User: The target is ribosome maturation factor RimP from Porphyromonas.

Target sequence: MIDVKDIQSALEEYLSERDDLYIVAVDVRTGNLISITIDSDHDSISLDTITSLSHYIEERFDRDVEDYELTVTSAGLTSPLRLPRQYRKYIGEPIIATLRNGGIEKGTLVAADEEGFEMEVIRMEKREGDKRRKGYPTPLHLTYDEVKSVVYDLKF

Starting minibinder: GDVEIFIDEKGRYTTVADQEEIEKLQLLARALAYYVNAVRELSKNKKKQEELIKRIEKIYEEYVKKTDETILEIVKEATEKMREVLREVEKE

Modelled complex:
Amino acid sequence: MIDVKDIQSALEEYLSERDDLYIVAVDVRTGNLISITIDSDHDSISLDTITSLSHYIEERFDRDVEDYELTVTSAGLTSPLRLPRQYRKYIGEPIIATLRNGGIEKGTLVAADEEGFEMEVIRMEKREGDKRRKGYPTPLHLTYDEVKSVVYDLKF
Amino acid sequence: GDVEIFIDEKGRYTTVADQEEIEKLQLLARALAYYVNAVRELSKNKKKQEELIKRIEKIYEEYVKKTDETILEIVKEATEKMREVLREVEKE
């Protein structure tokens, strides 16, 4: 069975000259079903780019020696964010964070780094002097270990 | 294109997909349906209603063709423009 680490190593070599492209996920399932997802920091990824990557994999992993199915895709807007690097494009955007403790937070992504992210959530509170409950912007700092998923919150 | 299948001389295939383009089309179609239905529910003048729906459809047609921006930017801009058309009904 083809080893996912060998595919990752080949992809890292291919992408070493493409500063803006990176691997989001690589999976190898039973029957040598290879699935590769890539993303870009700034630009849309063309089908030609995805195709070139697929050819590179086919050159490195000889199907005459060991056959496989190969699928290569770009990351989608609606997919949960899997890597810290993916957060860069969503700074300033609405997100939904599902926490491992079961909580759900909706707010604006403010910042992200390799260890976690900050989002601004509106908390409905009644503070001293308030006539009724008001929404207060509240920073929420989360590590990636604290979250189950983060998705873009598309609003109509 | 958004999906391609390559078949080699021994009938072995590889699939490539531009998931961003697929989702652009899906999300713009959802926005189109949402705003057309909103205009139908809220507009009281059938002639004005038809005009507003055509404007929403034109926004959809323009934005499905865009390739120079990210999918996030395309979807956000299109939905905001469609929302502006709906606001004309809500002012009535």

Model: All structures and binding changes discussed here are computed predictions, not laboratory observations.

User: In the binder's first helix, Glu23 rests on target Gly76 and hydrogen-bonds to Thr78 and the backbone of Leu77 and Thr78. Can you tell me whether E23Y improves or worsens binding?

Model: It greatly worsens predicted binding. No reliable bound arrangement emerges, probably because a bulky ring cannot reproduce the carboxylate's hydrogen bonds with this loop. The starting design remains the template, the best so far.

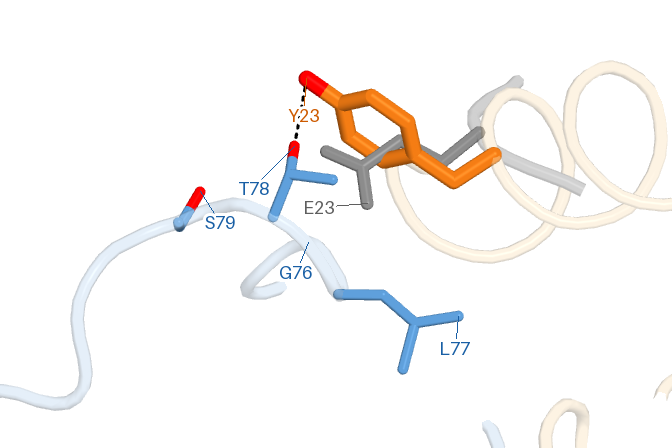
E23Y, with the old side chain gray, the new one orange, and target Gly76, Leu77 and Thr78 blue. In every panel, a dashed line is a polar contact in that particular model; a bond that most other predictions lack is treated as absent in the text.

User: Thr14, on the binder's second strand, hydrogen-bonds to target Glu58 and Arg63 and touches Leu70. After T14R, does binding go down?

Model: No, it is predicted to stay level. Arginine forms a salt bridge with target Glu58 and a hydrogen bond with Ser54, but gives up the bond to Arg63. These may cancel out, and the replacement is not kept.

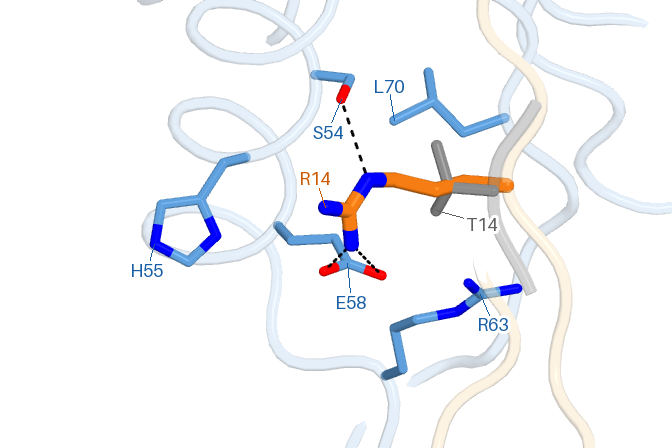
T14R beside target Ser54, Glu58, Arg63 and Leu70.

User: Glu4, on the binder's first strand, lies against target Leu47. Might the E4Y candidate be expected to bind more poorly?

Model: No, similar binding is expected. Tyrosine covers the same leucine, while binder Val16 loses touch with it, so the ring seems to offer no net gain. Glu4 stays.

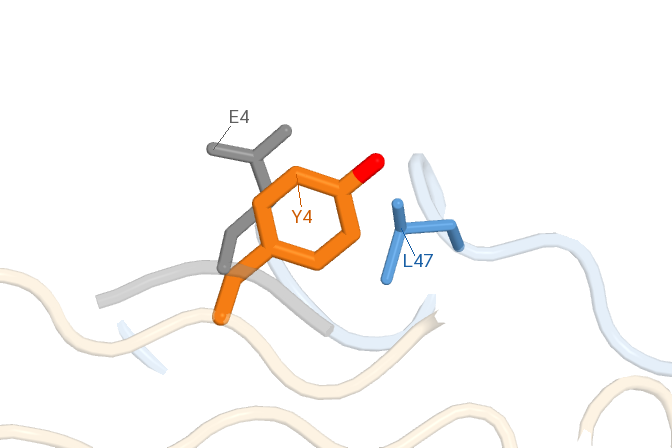
E4Y next to target Leu47.

User: Arg83, in the binder's third helix, only grazes target Lys155 and Phe156. Does R83K make this a better binder?

Model: No, it is no different in the predictions. Lysine keeps the positive charge and still brushes target Phe156, so presumably little is at stake. The template is unchanged.

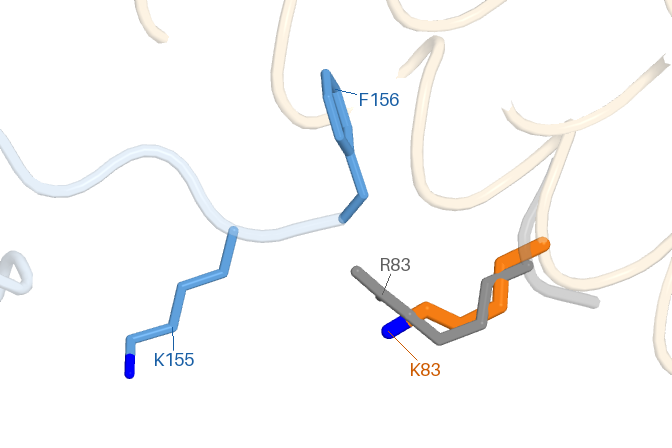
R83K near target Lys155 and Phe156.

User: Binder Thr14 bonds to target Glu58 and Arg63, binder Thr15 pairs its backbone with target Leu70 and Val72, and binder Glu23 holds the target's Leu77–Thr78 loop. Is a candidate with T14W, T15M and E23H stronger or weaker than the template?

Model: Much weaker, as modelled, and it is dropped. There is no trustworthy complex to inspect. Given E23Y, losing the carboxylate at 23 is a plausible cause, but the three effects cannot be separated.

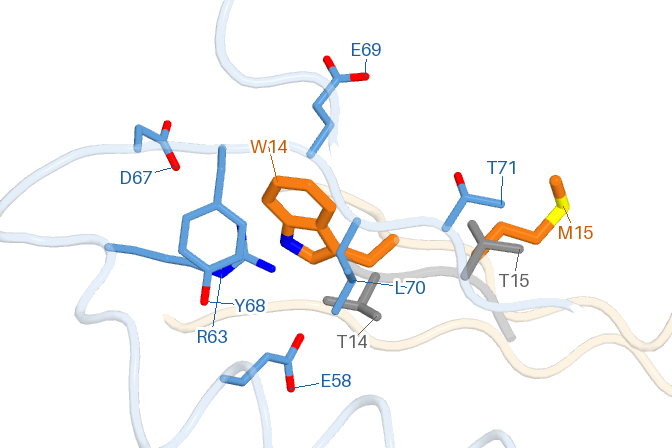
T14W and T15M with target Glu58, Arg63, Leu70 and Thr71.

User: In the binder's first helix, Glu20 forms a salt bridge with target Lys89 and hydrogen bonds with Ile45 and Ser74, but sits near the like-charged Asp39. Verdict on E20V?

Model: Neutral, by prediction. Valine leans on target Ser44 instead. Relief from charge repulsion may offset the lost polar contacts. The template keeps Glu20.

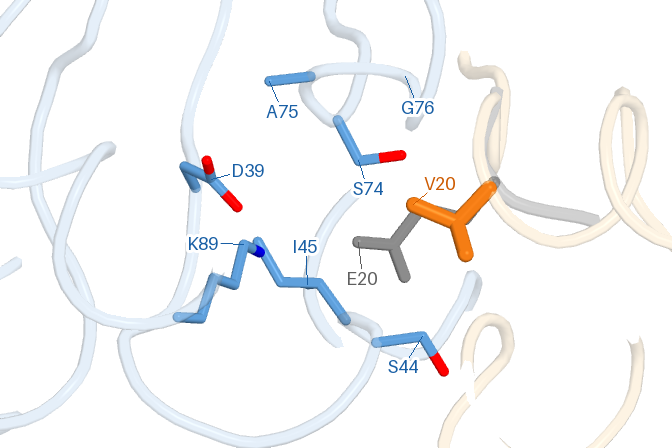
E20V among target Asp39, Ser44, Ile45, Ser74 and Lys89.

User: Val16, on the binder's second strand, nestles against target Leu47 and Ile50. Can you tell me whether V16F improves or worsens binding?

Model: It worsens computed binding severely, so valine stays. The candidate finds no convincing placement, which suggests that a phenyl ring is too large for the space between this strand and the target's helix.

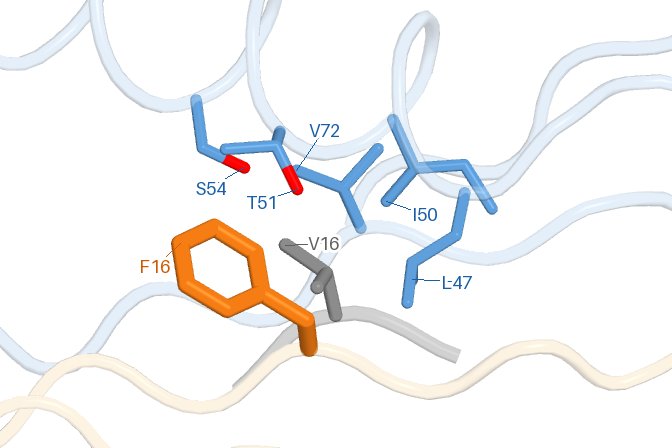
V16F facing target Leu47, Ile50 and Val72.

User: With V16W at that same contact with target Leu47 and Ile50, does binding go down?

Model: Yes, predicted binding goes down, and the template stands. Tryptophan leaves both residues and only skims target Val72, while binder Phe6 loses target Thr51. Crowding again seems likely, though the contacts don't explain why phenylalanine fares worse.

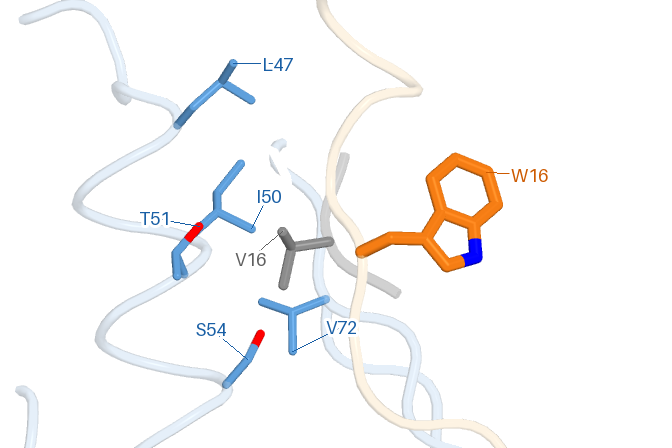
V16W with target Leu47, Ile50, Thr51 and Val72.

User: Tyr13, also on the binder's second strand, hydrogen-bonds through its backbone to target Arg63. Might Y13K be expected to bind more poorly?

Model: No, it is expected to bind better. Lysine keeps that bond and adds a backbone-to-backbone bond with target Leu70, extending the strand pairing. Its positive charge may also suit the nearby target Glu69. This candidate becomes the template.

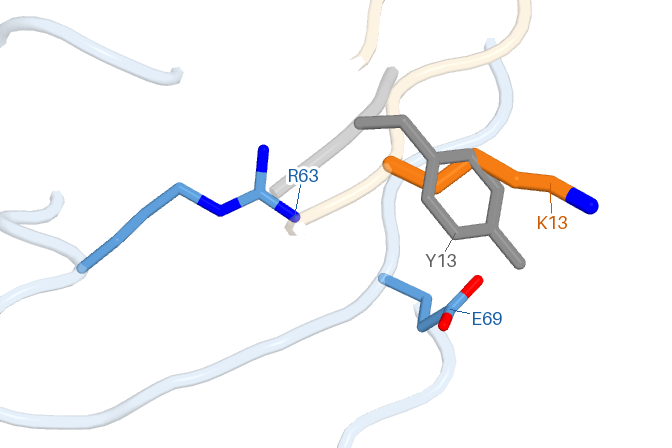
Y13K beside target Arg63 and Glu69.

User: Binder Glu4 touches target Leu47, binder Lys13 bonds to target Arg63 and Leu70, and Leu27 in the binder's first helix meets target Leu77, Thr78 and Leu154. Do E4F, K13L and L27Q together make a better binder?

Model: No, a worse one by prediction, so none is kept. Binder Phe4 still touches target Leu47, but Leu13 loses the bond to target Leu70, and Gln27 retains only target Leu154. Shorter strand pairing and thinner hydrophobic contact could both contribute.

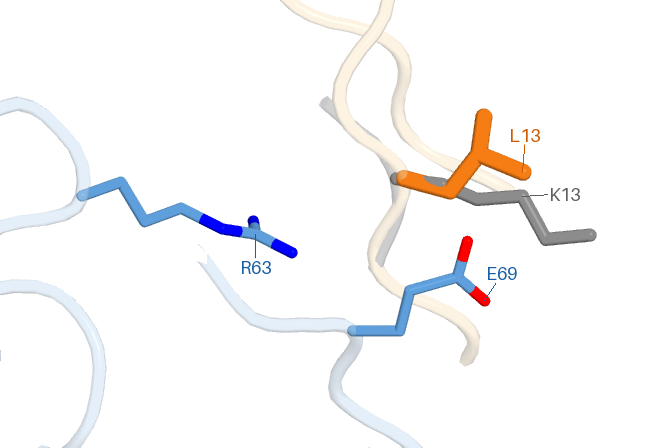
K13L beside target Arg63 and Glu69.

User: Binder Glu23 touches target Gly76 and bonds to Leu77 and Thr78. Is the E23D candidate stronger or weaker than the template?

Model: Stronger, as computed. Aspartate preserves the hydrogen bonds and now lies against target Leu77 as well as Thr78. The same carboxylate on a shorter side chain probably holds the loop with less flexibility to give up. E23D joins Y13K in the template.

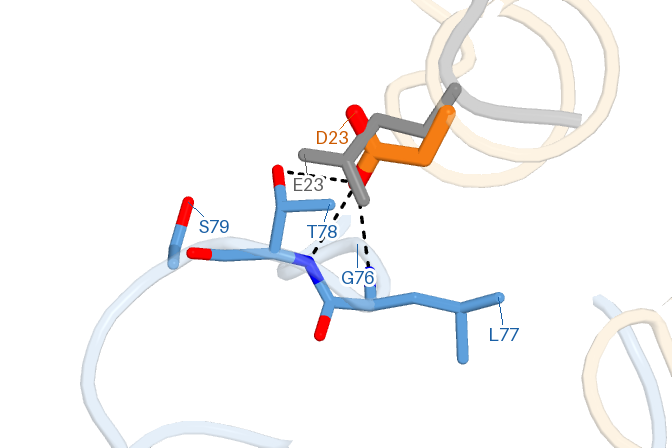
E23D at target Gly76, Leu77 and Thr78.

User: In this template, binder Val16 still rests on target Leu47 and Ile50. Verdict on V16W here?

Model: Detrimental, according to the prediction. This time tryptophan reaches target Leu47, Ile50 and Thr51, but binder Glu4 and Phe6 lose their contacts with that helix. The large ring apparently displaces its neighbours, and valine is retained.

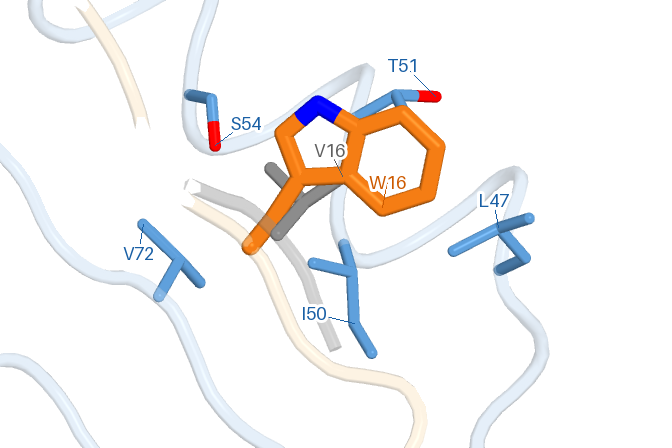
V16W against target Leu47, Ile50 and Thr51.

User: The binder's terminal Gly1 grazes target Leu47, its Glu20 contacts target Ser44, Ile45, Ser74, Gly76 and Lys89, and its first-helix Tyr35 touches target Phe156. Can you tell me whether combining G1W, E20N and Y35M improves or worsens binding?

Model: It worsens modelled binding, and the candidate is set aside. Binder Trp1 and Met35 keep their predecessors' partners, while Asn20 trades the glutamate's contacts for bonds to the backbone of target Ala75 and Leu77. The salt bridge disappears, but E20V loses it without apparent cost, so the cause is unclear.

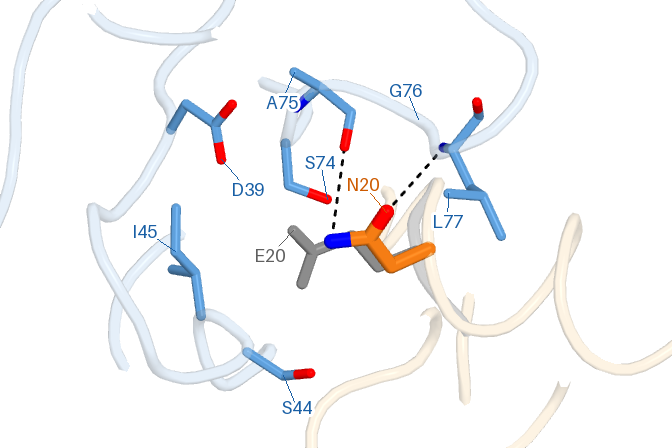
E20N among target Ser44, Ile45, Ala75 and Leu77.

User: Binder Lys13 bonds to target Arg63 and Leu70. Ala17, on the same strand, pairs with target Val72 and Ser74 and touches Thr73. Ile71, in the binder's third helix, touches target Ser44 and Leu77, with a backbone bond to that serine. After K13R, A17I and I71S, does binding go down?

Model: No, it is predicted to go up, and all three enter the template. Binder Arg13 and Ile17 preserve the strand pairing, Ser71 adds a side-chain bond to target Ser44, and binder Asp18 gains contacts with target Ile50 and Ser74. Isoleucine suits strands and may cover target Thr73 better, but no single replacement can be credited.

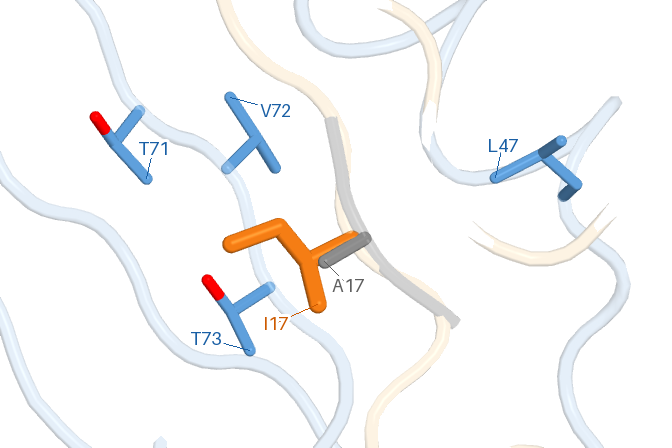
A17I beside target Thr71, Val72 and Thr73.

User: Arg12, on the binder's second strand, forms a salt bridge with target Asp64 and contacts Arg63 and Asp67. Binder Thr14 bonds to target Glu58 and Arg63, and binder Thr79, in the third helix, touches target Phe156. Do R12Q, T14N and T79K make a better binder?

Model: No, a far worse one in the predictions, with no dependable binding geometry. Glutamine cannot supply the salt bridge, asparagine may disturb the strand, and lysine may fit poorly against the aromatic ring. Any could be responsible, and none is kept.

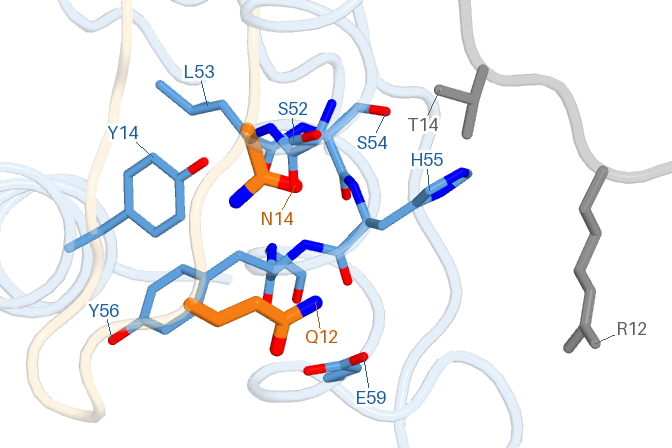
R12Q and T14N, laid onto the template's pose, with target Ser54, His55 and Ile57.

User: Asp2, in the binder's opening loop, has only glancing contact with target Leu47. Is D2P stronger or weaker than the template?

Model: Neither, it is computed to be about on par. Proline is just as marginally involved, suggesting this position matters little to the interface. Asp2 stays.

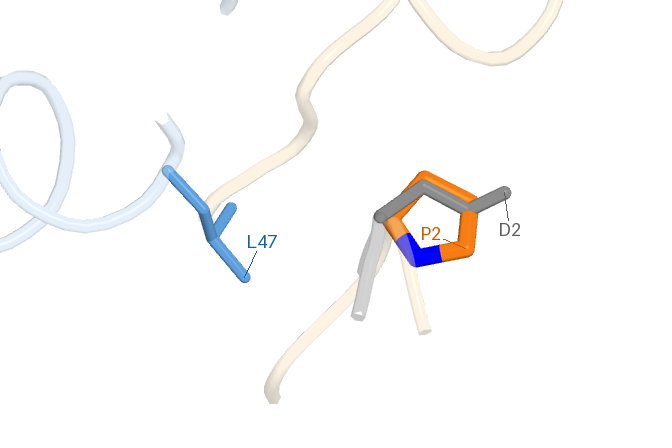
D2P near target Leu47.

User: Lys76, in the binder's third helix, lies against target Glu93 and forms a salt bridge with it. Verdict on K76R?

Model: Neutral, as modelled. Arginine loses the packing but keeps the salt bridge, so either positive side chain seems to serve. The template keeps lysine.

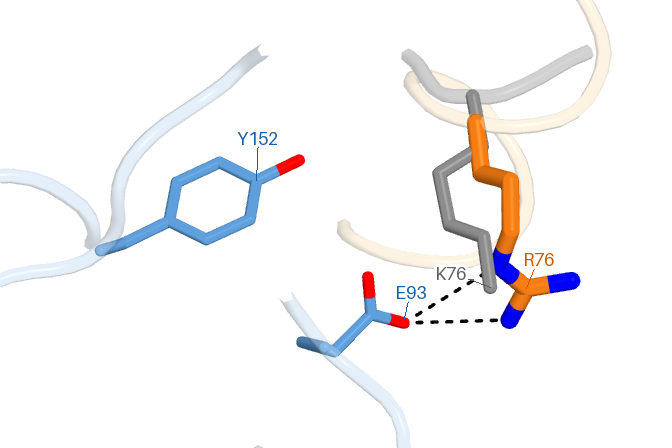
K76R with target Glu93 and Tyr152.

User: Binder Gly1 scarcely reaches target Leu47. Can you tell me whether G1L improves or worsens binding?

Model: Neither, the prediction looks neutral. Leucine does settle against target Leu47, but a contact at a presumably mobile chain end may be worth little. It is not carried forward.

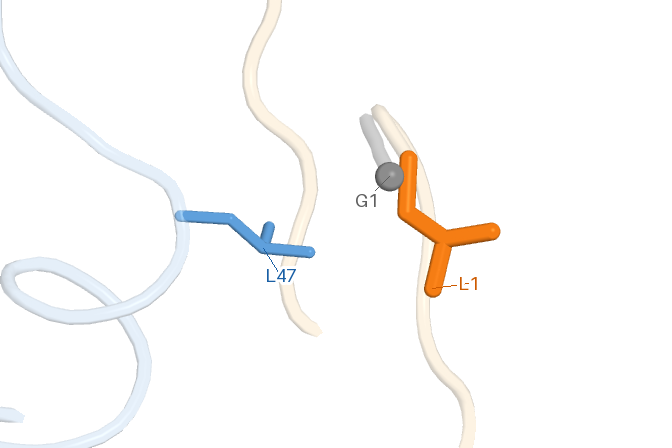
G1L next to target Leu47.

User: Which candidate is best overall?

Model: The one carrying Y13R, A17I, E23D and I71S relative to the start. It is predicted to bind far better than the starting design, with a confidently modelled interface.

Final sequence: GDVEIFIDEKGRRTTVIDQEEIDKLQLLARALAYYVNAVRELSKNKKKQEELIKRIEKIYEEYVKKTDETSLEIVKEATEKMREVLREVEKE

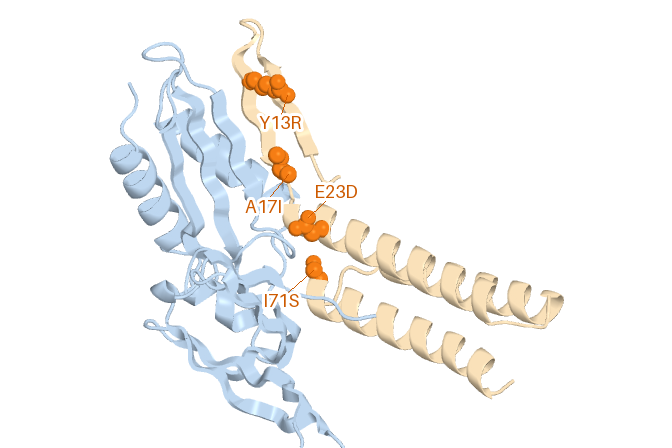
The final complex, with the target pale blue, the binder pale orange, and side chains that differ from the start as orange spheres.

User: What does this target want from a binder?

Model: The predictions favor a binder strand whose positions 13, 15 and 17 pair with the backbone of target Leu70, Val72 and Ser74. Along it, they prefer lysine or arginine at 13 and a compact valine at 16. The best candidate also retains Arg12 and Thr14, facing target Asp64 and Glu58. Isoleucine at 17 and serine at 71 are supported only in combination with arginine at 13.

On the binder's helices, they favor a carboxylate at 23, preferably aspartate, for the target's Leu77–Thr78 loop. The best candidate keeps Leu27 against target Leu77 and Leu154, tyrosines at 34 and 35 against target Phe156, and a positive charge at 76 for target Glu93.

They argue against aromatic bulk at binder positions 16 and 23, and show little to gain from the single replacements at 1, 2, 4 and 83.